User: What chemical problem does this site on ClpS, the ATP-dependent Clp protease adapter protein from a Planctomycetota bacterium, pose for a 76-residue minibinder?

Target: MTSDDPPTTDPSREEERESSVALEEQLDHLWKVIVWNDPVNLMTYVVYVIQRLFGYSIEKATKMMLEIHNDGKSIVKITEREKGERYIASLHSFGLQATMEKER

Starting binder: SSEEMMKKLKKFMKKFVKEYEKAKGNREAQRKLFKKFFGPKGGFFPLSDEFIASLSDDEIELNLKIFAEMYKRLFQ

A model of the two together, with the target as the first chain:
């Protein structure tokens, strides 16, 4: 019979578990900002708004625009609730269809 | 993949730019071009005939110009 018990867990295991819980709680506060496809908005306008609001490169904004068109939506930002709400208001002010939902 | 879609977008925009240069200064040609590339049977982003009909000639011209400039910024 082999008695190959693992070493007694060190005191850092409780700290790792607490750090993991803190990370999980931080992730629970993140929100996806989603832009939805809308046939009344031209692709050039969508790229312009995404660049203006988020400061993304034209390549990144174009990729997101393609996702909106081909997949029906794109996650354009992941952020805490209050910033997400401000992004939603800004997207709506530009006439884009946008919602937010929790990351998890 | 997004790389594959960017390649397809490049081909679409390249074809558009060639026709755009021929349609400059002609409002009727510009509206026809807009319908060809962005109408219900168009490539990437088909718009309804109803929505396109709601656009003024100035709006058509502006959006054609912006789309041509977008090609330069993406692929030049």
């Amino acid at each position: 019979m082999t008695s190959d018990d693992p070493p007694t867990t060190d005191p850092s295991r409780e700290e790792e578990r607490e750090s993991s819980v803190a990370l999980e709680e931080q992730l629970d506060h993140l929100w996806k900002v989603i832009v939805w496809n809308d046939p009344v908005n031209l692709m050039t306008y969508v790229v312009y708004v995404i660049q203006r609001l988020f400061g993304y490169s034209i390549e990144k904004a174009t990729k997101m625009m393609l996702e909106i068109h081909n997949d029906g939506k794109s996650i354009v930002k992941i952020t805490e609730r209050e910033k997400g709400e401000r992004y939603i208001a800004s997207l709506h002010s530009f006439g884009l269809q946008a919602t937010m939902e929790k990351e998890r | 993949s997004s790389e594959e879609m960017m390649k397809k977008l490049k081909k679409f925009m390249k074809k558009f730019v060639k026709e755009y240069e021929k349609a400059k200064g002609n409002r009727e040609a510009q509206r026809k071009l807009f319908k060809k590339f962005f109408g219900p049977k168009g490539g990437f982003f088909p718009l309804s005939d109803e929505f396109i009909a709601s656009l003024s000639d100035d709006e058509i011209e502006l959006n054609l110009k912006i789309f041509a400039e977008m090609y330069k910024r993406l692929f030049q």

Expert: The site spans helices and a loop, mixing greasy side chains with polar and charged ones. A binder has to cover the former without burying the latter unpartnered. Every structure and change in binding described here is computed, not measured.

User: The first candidate is F51V/F67Q. Binder F51 rests on target V40, and F67 on target M43 and T44. What happens?

Expert: Predicted affinity is lower, and no reliable pose emerges. Both edits remove aromatic surface, which may matter, but their effects cannot be separated. The start remains the working design.

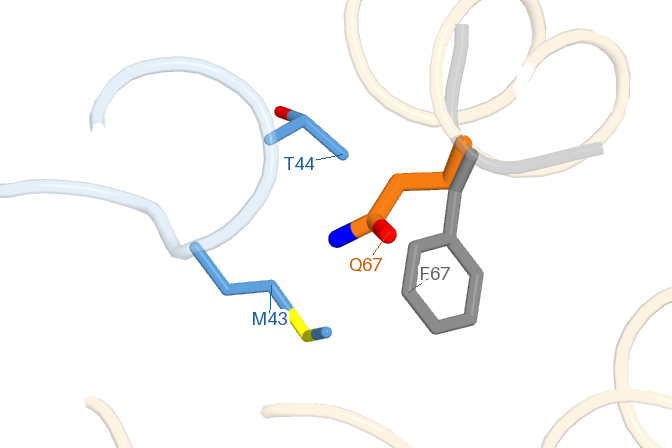
F67Q overlaid on the earlier pose near M43 and T44, with old side chains gray, new ones orange and target residues blue. Only one of the repeated predictions is pictured each time, with dashes for its possible hydrogen bonds; the text goes by what most predictions agree on, which may be fewer bonds.

User: What about P46N/S48P in the binder's loop? P46 grazes target H69, and S48 has no consistent partner.

Expert: Predicted affinity rises sharply, making this the working design. N46 makes no lasting contact, P48 meets target V40, and binder R73 loses its hydrogen bond to target Q51. Moving the proline may shape the loop more favorably, though neither edit is isolated.

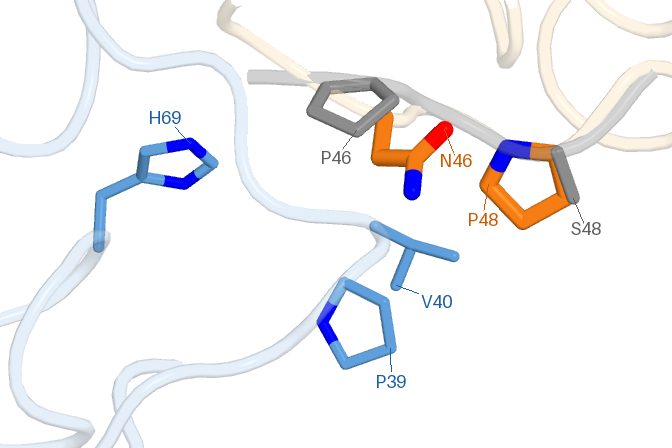
P46N/S48P with target P39, V40 and H69.

User: And M6E? Binder M6 lies against target T62, K63 and L66.

Expert: It is predicted to bind far worse, with no dependable placement. Glutamate could in principle pair with K63, but a charge beside L66 probably costs more than that would repay.

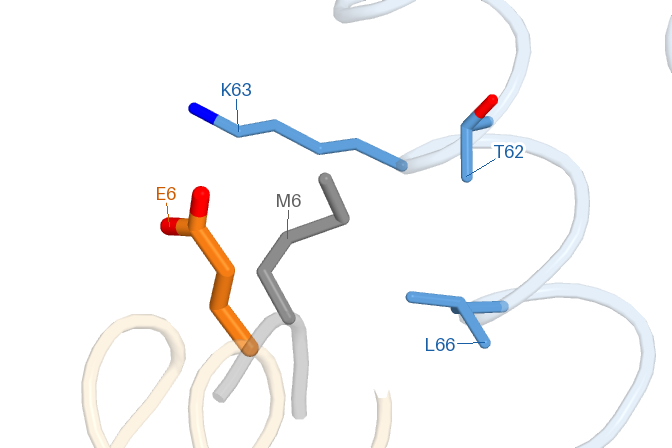
M6E overlaid on the earlier pose near target T62, K63 and L66.

User: What does F34L do, in binder helix 2? F34 only brushes target L42.

Expert: The predicted effect is strongly negative, and the pose becomes uncertain. So faint a contact doesn't explain this; the ring may support the binder's own fold.

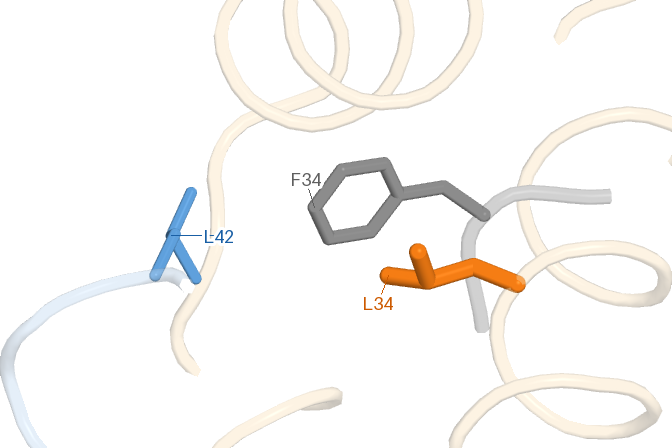
F34L beside target L42.

User: How does F51R/M70W fare? Binder F51 now covers target V40 and L42, and M70 touches target T62.

Expert: It underperforms badly in silico and yields no trustworthy complex. Tryptophan might crowd the interface, or arginine might suit its nonpolar neighbors poorly; this pair alone cannot say.

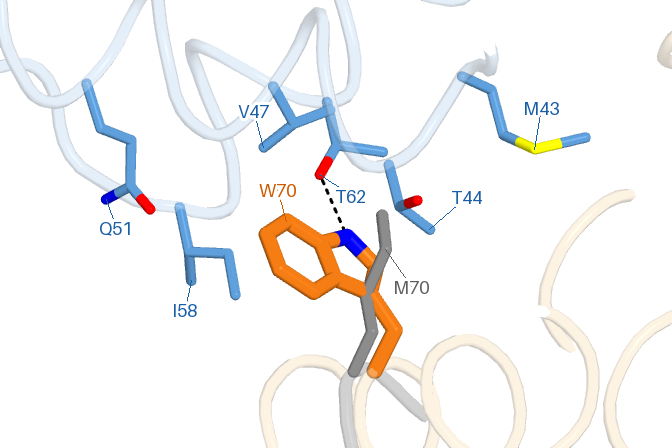
M70W among target M43, T44, V47, Q51, I58 and T62.

User: And F51R alone, replacing that same ring against V40 and L42?

Expert: Predicted affinity is higher, so F51R joins the working design. R51 still leans on target V40 and adds a hydrogen bond to its backbone. Arginine's long stem and polar tip plausibly serve both purposes. This also points to M70W as the previous candidate's problem.

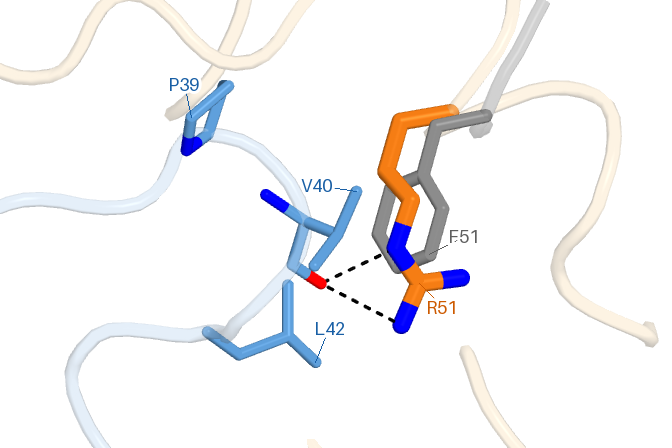
F51R with target P39, V40 and L42.

User: Consider P48Y/R51V. Binder P48 now sits against target P39, while R51 bonds to the V40 backbone.

Expert: Predicted affinity falls steeply, leaving no credible pose. Valine cannot make that side-chain hydrogen bond, and tyrosine lacks proline's backbone constraint; either could contribute.

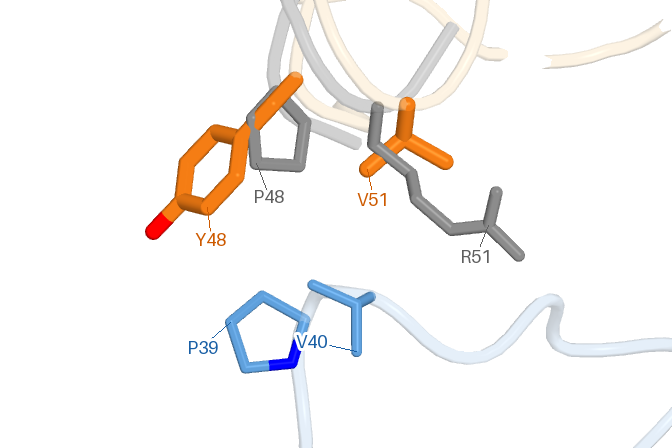
P48Y/R51V near target P39 and V40.

User: What of I66H/F67Y in binder helix 4? Both original residues contact target T44, and F67 also reaches M43.

Expert: This pair is predicted to bind much worse, and its placement is unresolved. Both edits add polar groups, which may be buried without partners.

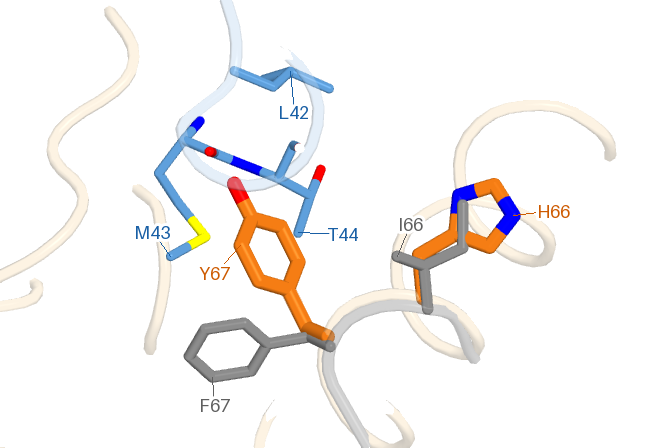
I66H/F67Y overlaid on the earlier pose near target L42, M43 and T44.

User: How about F45Q? This binder loop residue nestles against target M43, M65 and H69.

Expert: The predicted effect is negative. Q45 hydrogen-bonds to the backbone of target N41 and M43 and touches L42 and M43, while binder F44 gains contact with M43. The new bonds apparently don't compensate for losing the ring against M65 and H69.

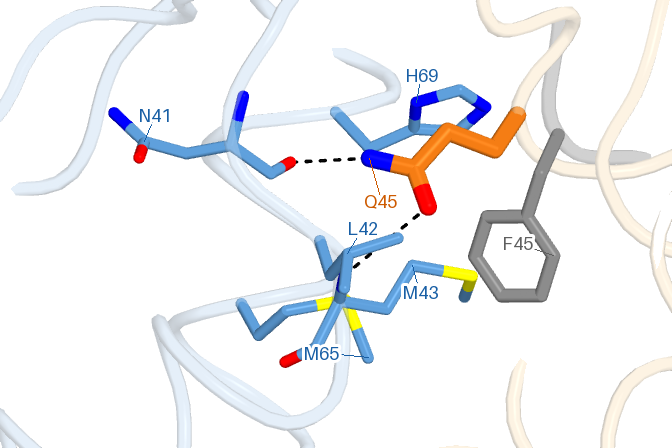
F45Q among target N41, L42, M43, M65 and H69.

User: And F34V/P48M? Binder F34 skims target L42, and P48 meets target P39.

Expert: Predicted affinity is far lower, with no settled binding mode. Shrinking F34 was already costly alone, so it may be again, but losing the proline could add to that.

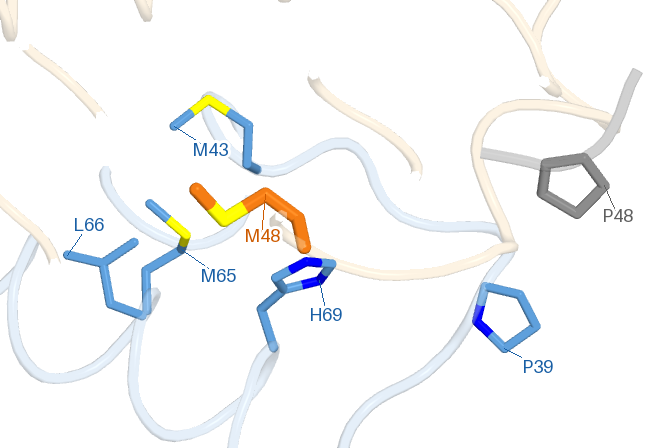
P48M overlaid on the earlier pose, with target P39, M43, M65, L66 and H69.

User: What happens with F45I/P48N? Binder F45 contacts target M43, M65 and H69, and P48 contacts P39.

Expert: It underperforms by a wide margin in silico. I45 retains only M43, and N48 finds no regular partner. Being hydrophobic may not suffice at position 45 without the ring's reach, although the loss at 48 clouds that reading.

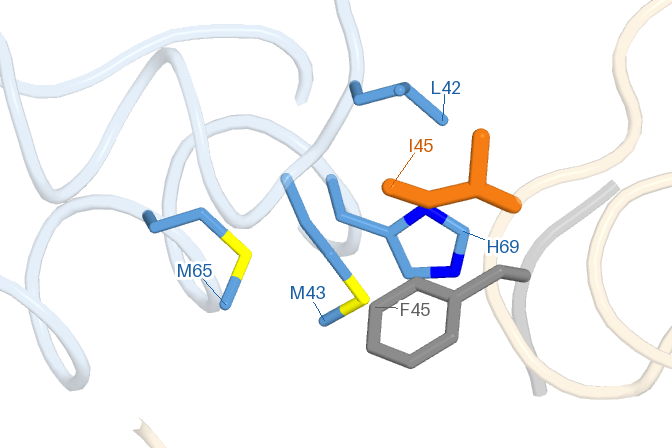
F45I with target L42, M43, M65 and H69.

User: Take F34R/R73H. Binder F34 is just within reach of target L42, and R73 lies along target I58.

Expert: Predicted affinity drops heavily, and no pose is convincing. A charge at 34 could disturb the fold, and histidine may be too short for I58; neither is tested alone.

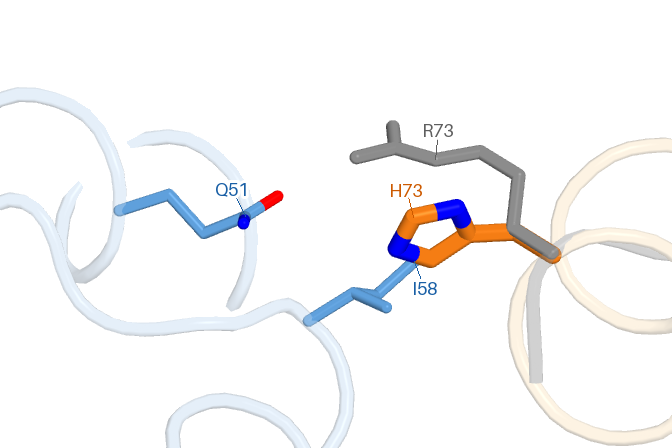
R73H overlaid on the earlier pose near target Q51 and I58.

User: What about M5R/F45N? Binder M5 touches target N70, and F45 sits against M43, M65 and H69.

Expert: The predicted effect is large and negative. R5 forms a salt bridge with target D71 and bonds to the N70 backbone, while N45 bonds to the backbone of target P39 and N41.

The binder also shifts. Its M13 and F34 gain contact with target L66 and L42 respectively, and G43 makes a backbone bond to H69, but M6 leaves K63, F44 leaves L66 and P48 leaves P39. As with F45Q, added polar bonds seem a poor trade for nonpolar packing.

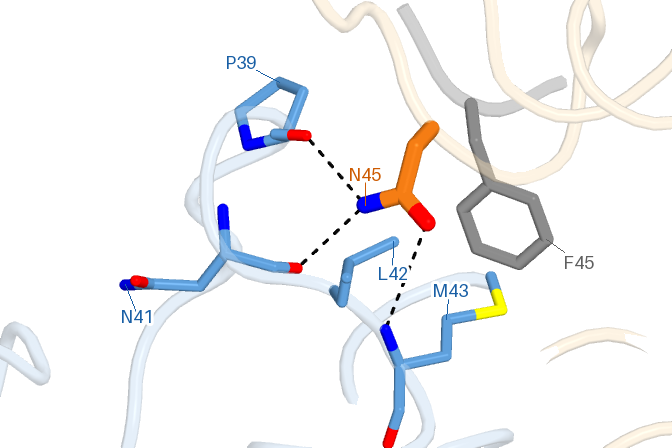
F45N near target P39, N41, L42 and M43, with the old binder overlaid on the new pose.

User: And M6I/M70E? Binder M6 spans target T62, K63 and L66, and M70 touches M43 and T62.

Expert: It is predicted to bind far worse and cannot be placed with any certainty. Branched isoleucine may fit differently from flexible methionine, and glutamate would bring a charge near M43.

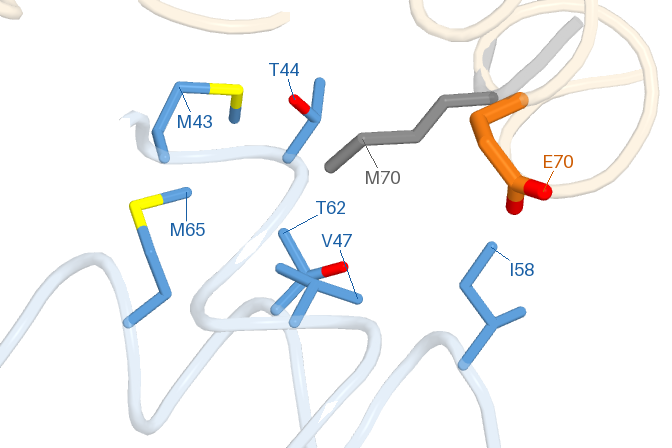
M70E overlaid on the earlier pose among target M43, T44, V47, I58, T62 and M65.

User: How does N63H/M70L do? Binder N63 touches target L42 and hydrogen-bonds to T44; M70 rests against M43 and T62.

Expert: Predicted affinity is much lower. H63 keeps L42 but loses the hydrogen bond, and L70 contacts target I58 in place of methionine's partners. Either loss could matter, suggesting a need for precise geometry here.

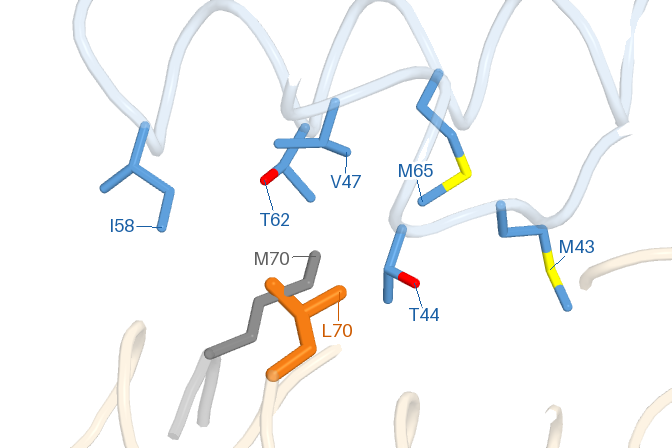
M70L with target M43, T44, V47, I58, T62 and M65.

User: What about R51F/I66F? Binder R51 contacts target V40 and bonds to its backbone, and I66 adjoins T44.

Expert: Predicted affinity falls a long way, without a reliable pose. R51F only restores an earlier design that did have one, so I66F is implicated, perhaps because its ring is too bulky.

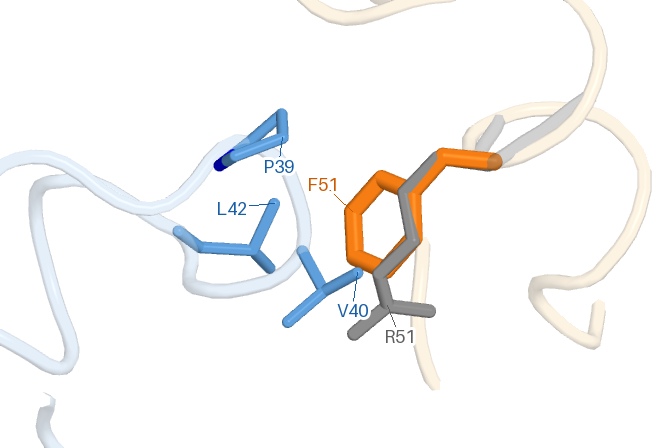
R51F overlaid on the earlier pose near target P39, V40 and L42.

User: And L55F/R73K? Binder L55 lightly touches target L42, and R73 leans on I58.

Expert: The predicted effect is severely negative, and the arrangement is left in doubt. These modest contacts offer little explanation. Lysine preserves the charge, so the cause may be side-chain shape at either position.

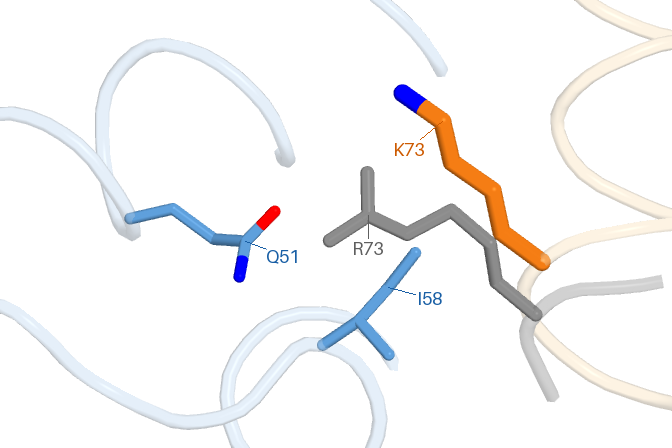
R73K near target Q51 and I58.

User: What does M5Q/F44M do? Binder M5 touches target N70; F44 lies against L66 and makes a backbone hydrogen bond to H69.

Expert: It outperforms the working design in silico and replaces it. Q5 contacts both L66 and N70, while M44 keeps the backbone bond but gives up L66. Glutamine may suit this partly polar edge, though neither edit can claim the gain alone.

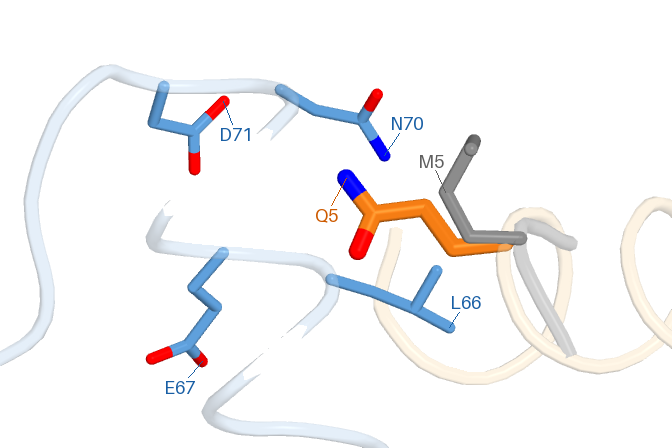
M5Q with target L66, E67, N70 and D71.

User: Which design comes out best overall?

Expert: That one, carrying M5Q/F44M/P46N/S48P/F51R. It has a confidently modelled interface and is predicted to bind far better than the start.

Final binder: SSEEQMKKLKKFMKKFVKEYEKAKGNREAQRKLFKKFFGPKGGMFNLPDERIASLSDDEIELNLKIFAEMYKRLFQ

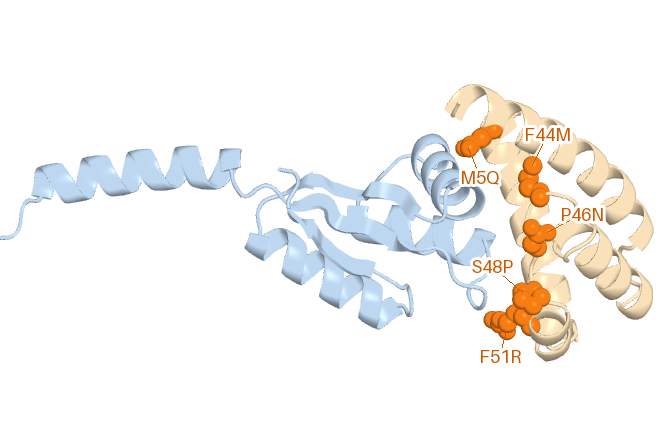
The final complex, with the target pale blue, the binder pale orange and side chains that differ from the start as orange spheres.

User: So what does this target want from a binder?

Expert: The predictions favor a nonpolar center with well-placed polar contacts around it. The clearest evidence supports an aromatic ring at binder 45 against target M43, M65 and H69, methionine at 6 against T62, K63 and L66, and arginine at 51 reaching the V40 backbone. Binder F34 seems worth keeping too, possibly for the fold.

Combined edits give weaker support for proline at 48 beside target P39, glutamine at 5 near L66 and N70, and N63 bonding to T44. Position 44 bonds to H69 through its backbone and need not be aromatic. Along helix 4, the predictions favor keeping I66, F67 and M70 against the target's M43 and T44 patch, and R73 against I58. Binder L9, L47 and L74 add nonpolar contacts but are untested.

Avoid a negative charge at binder 6, large rings at 66 or 70, a smaller residue at 34, and trading the ring at 45 for extra hydrogen bonds.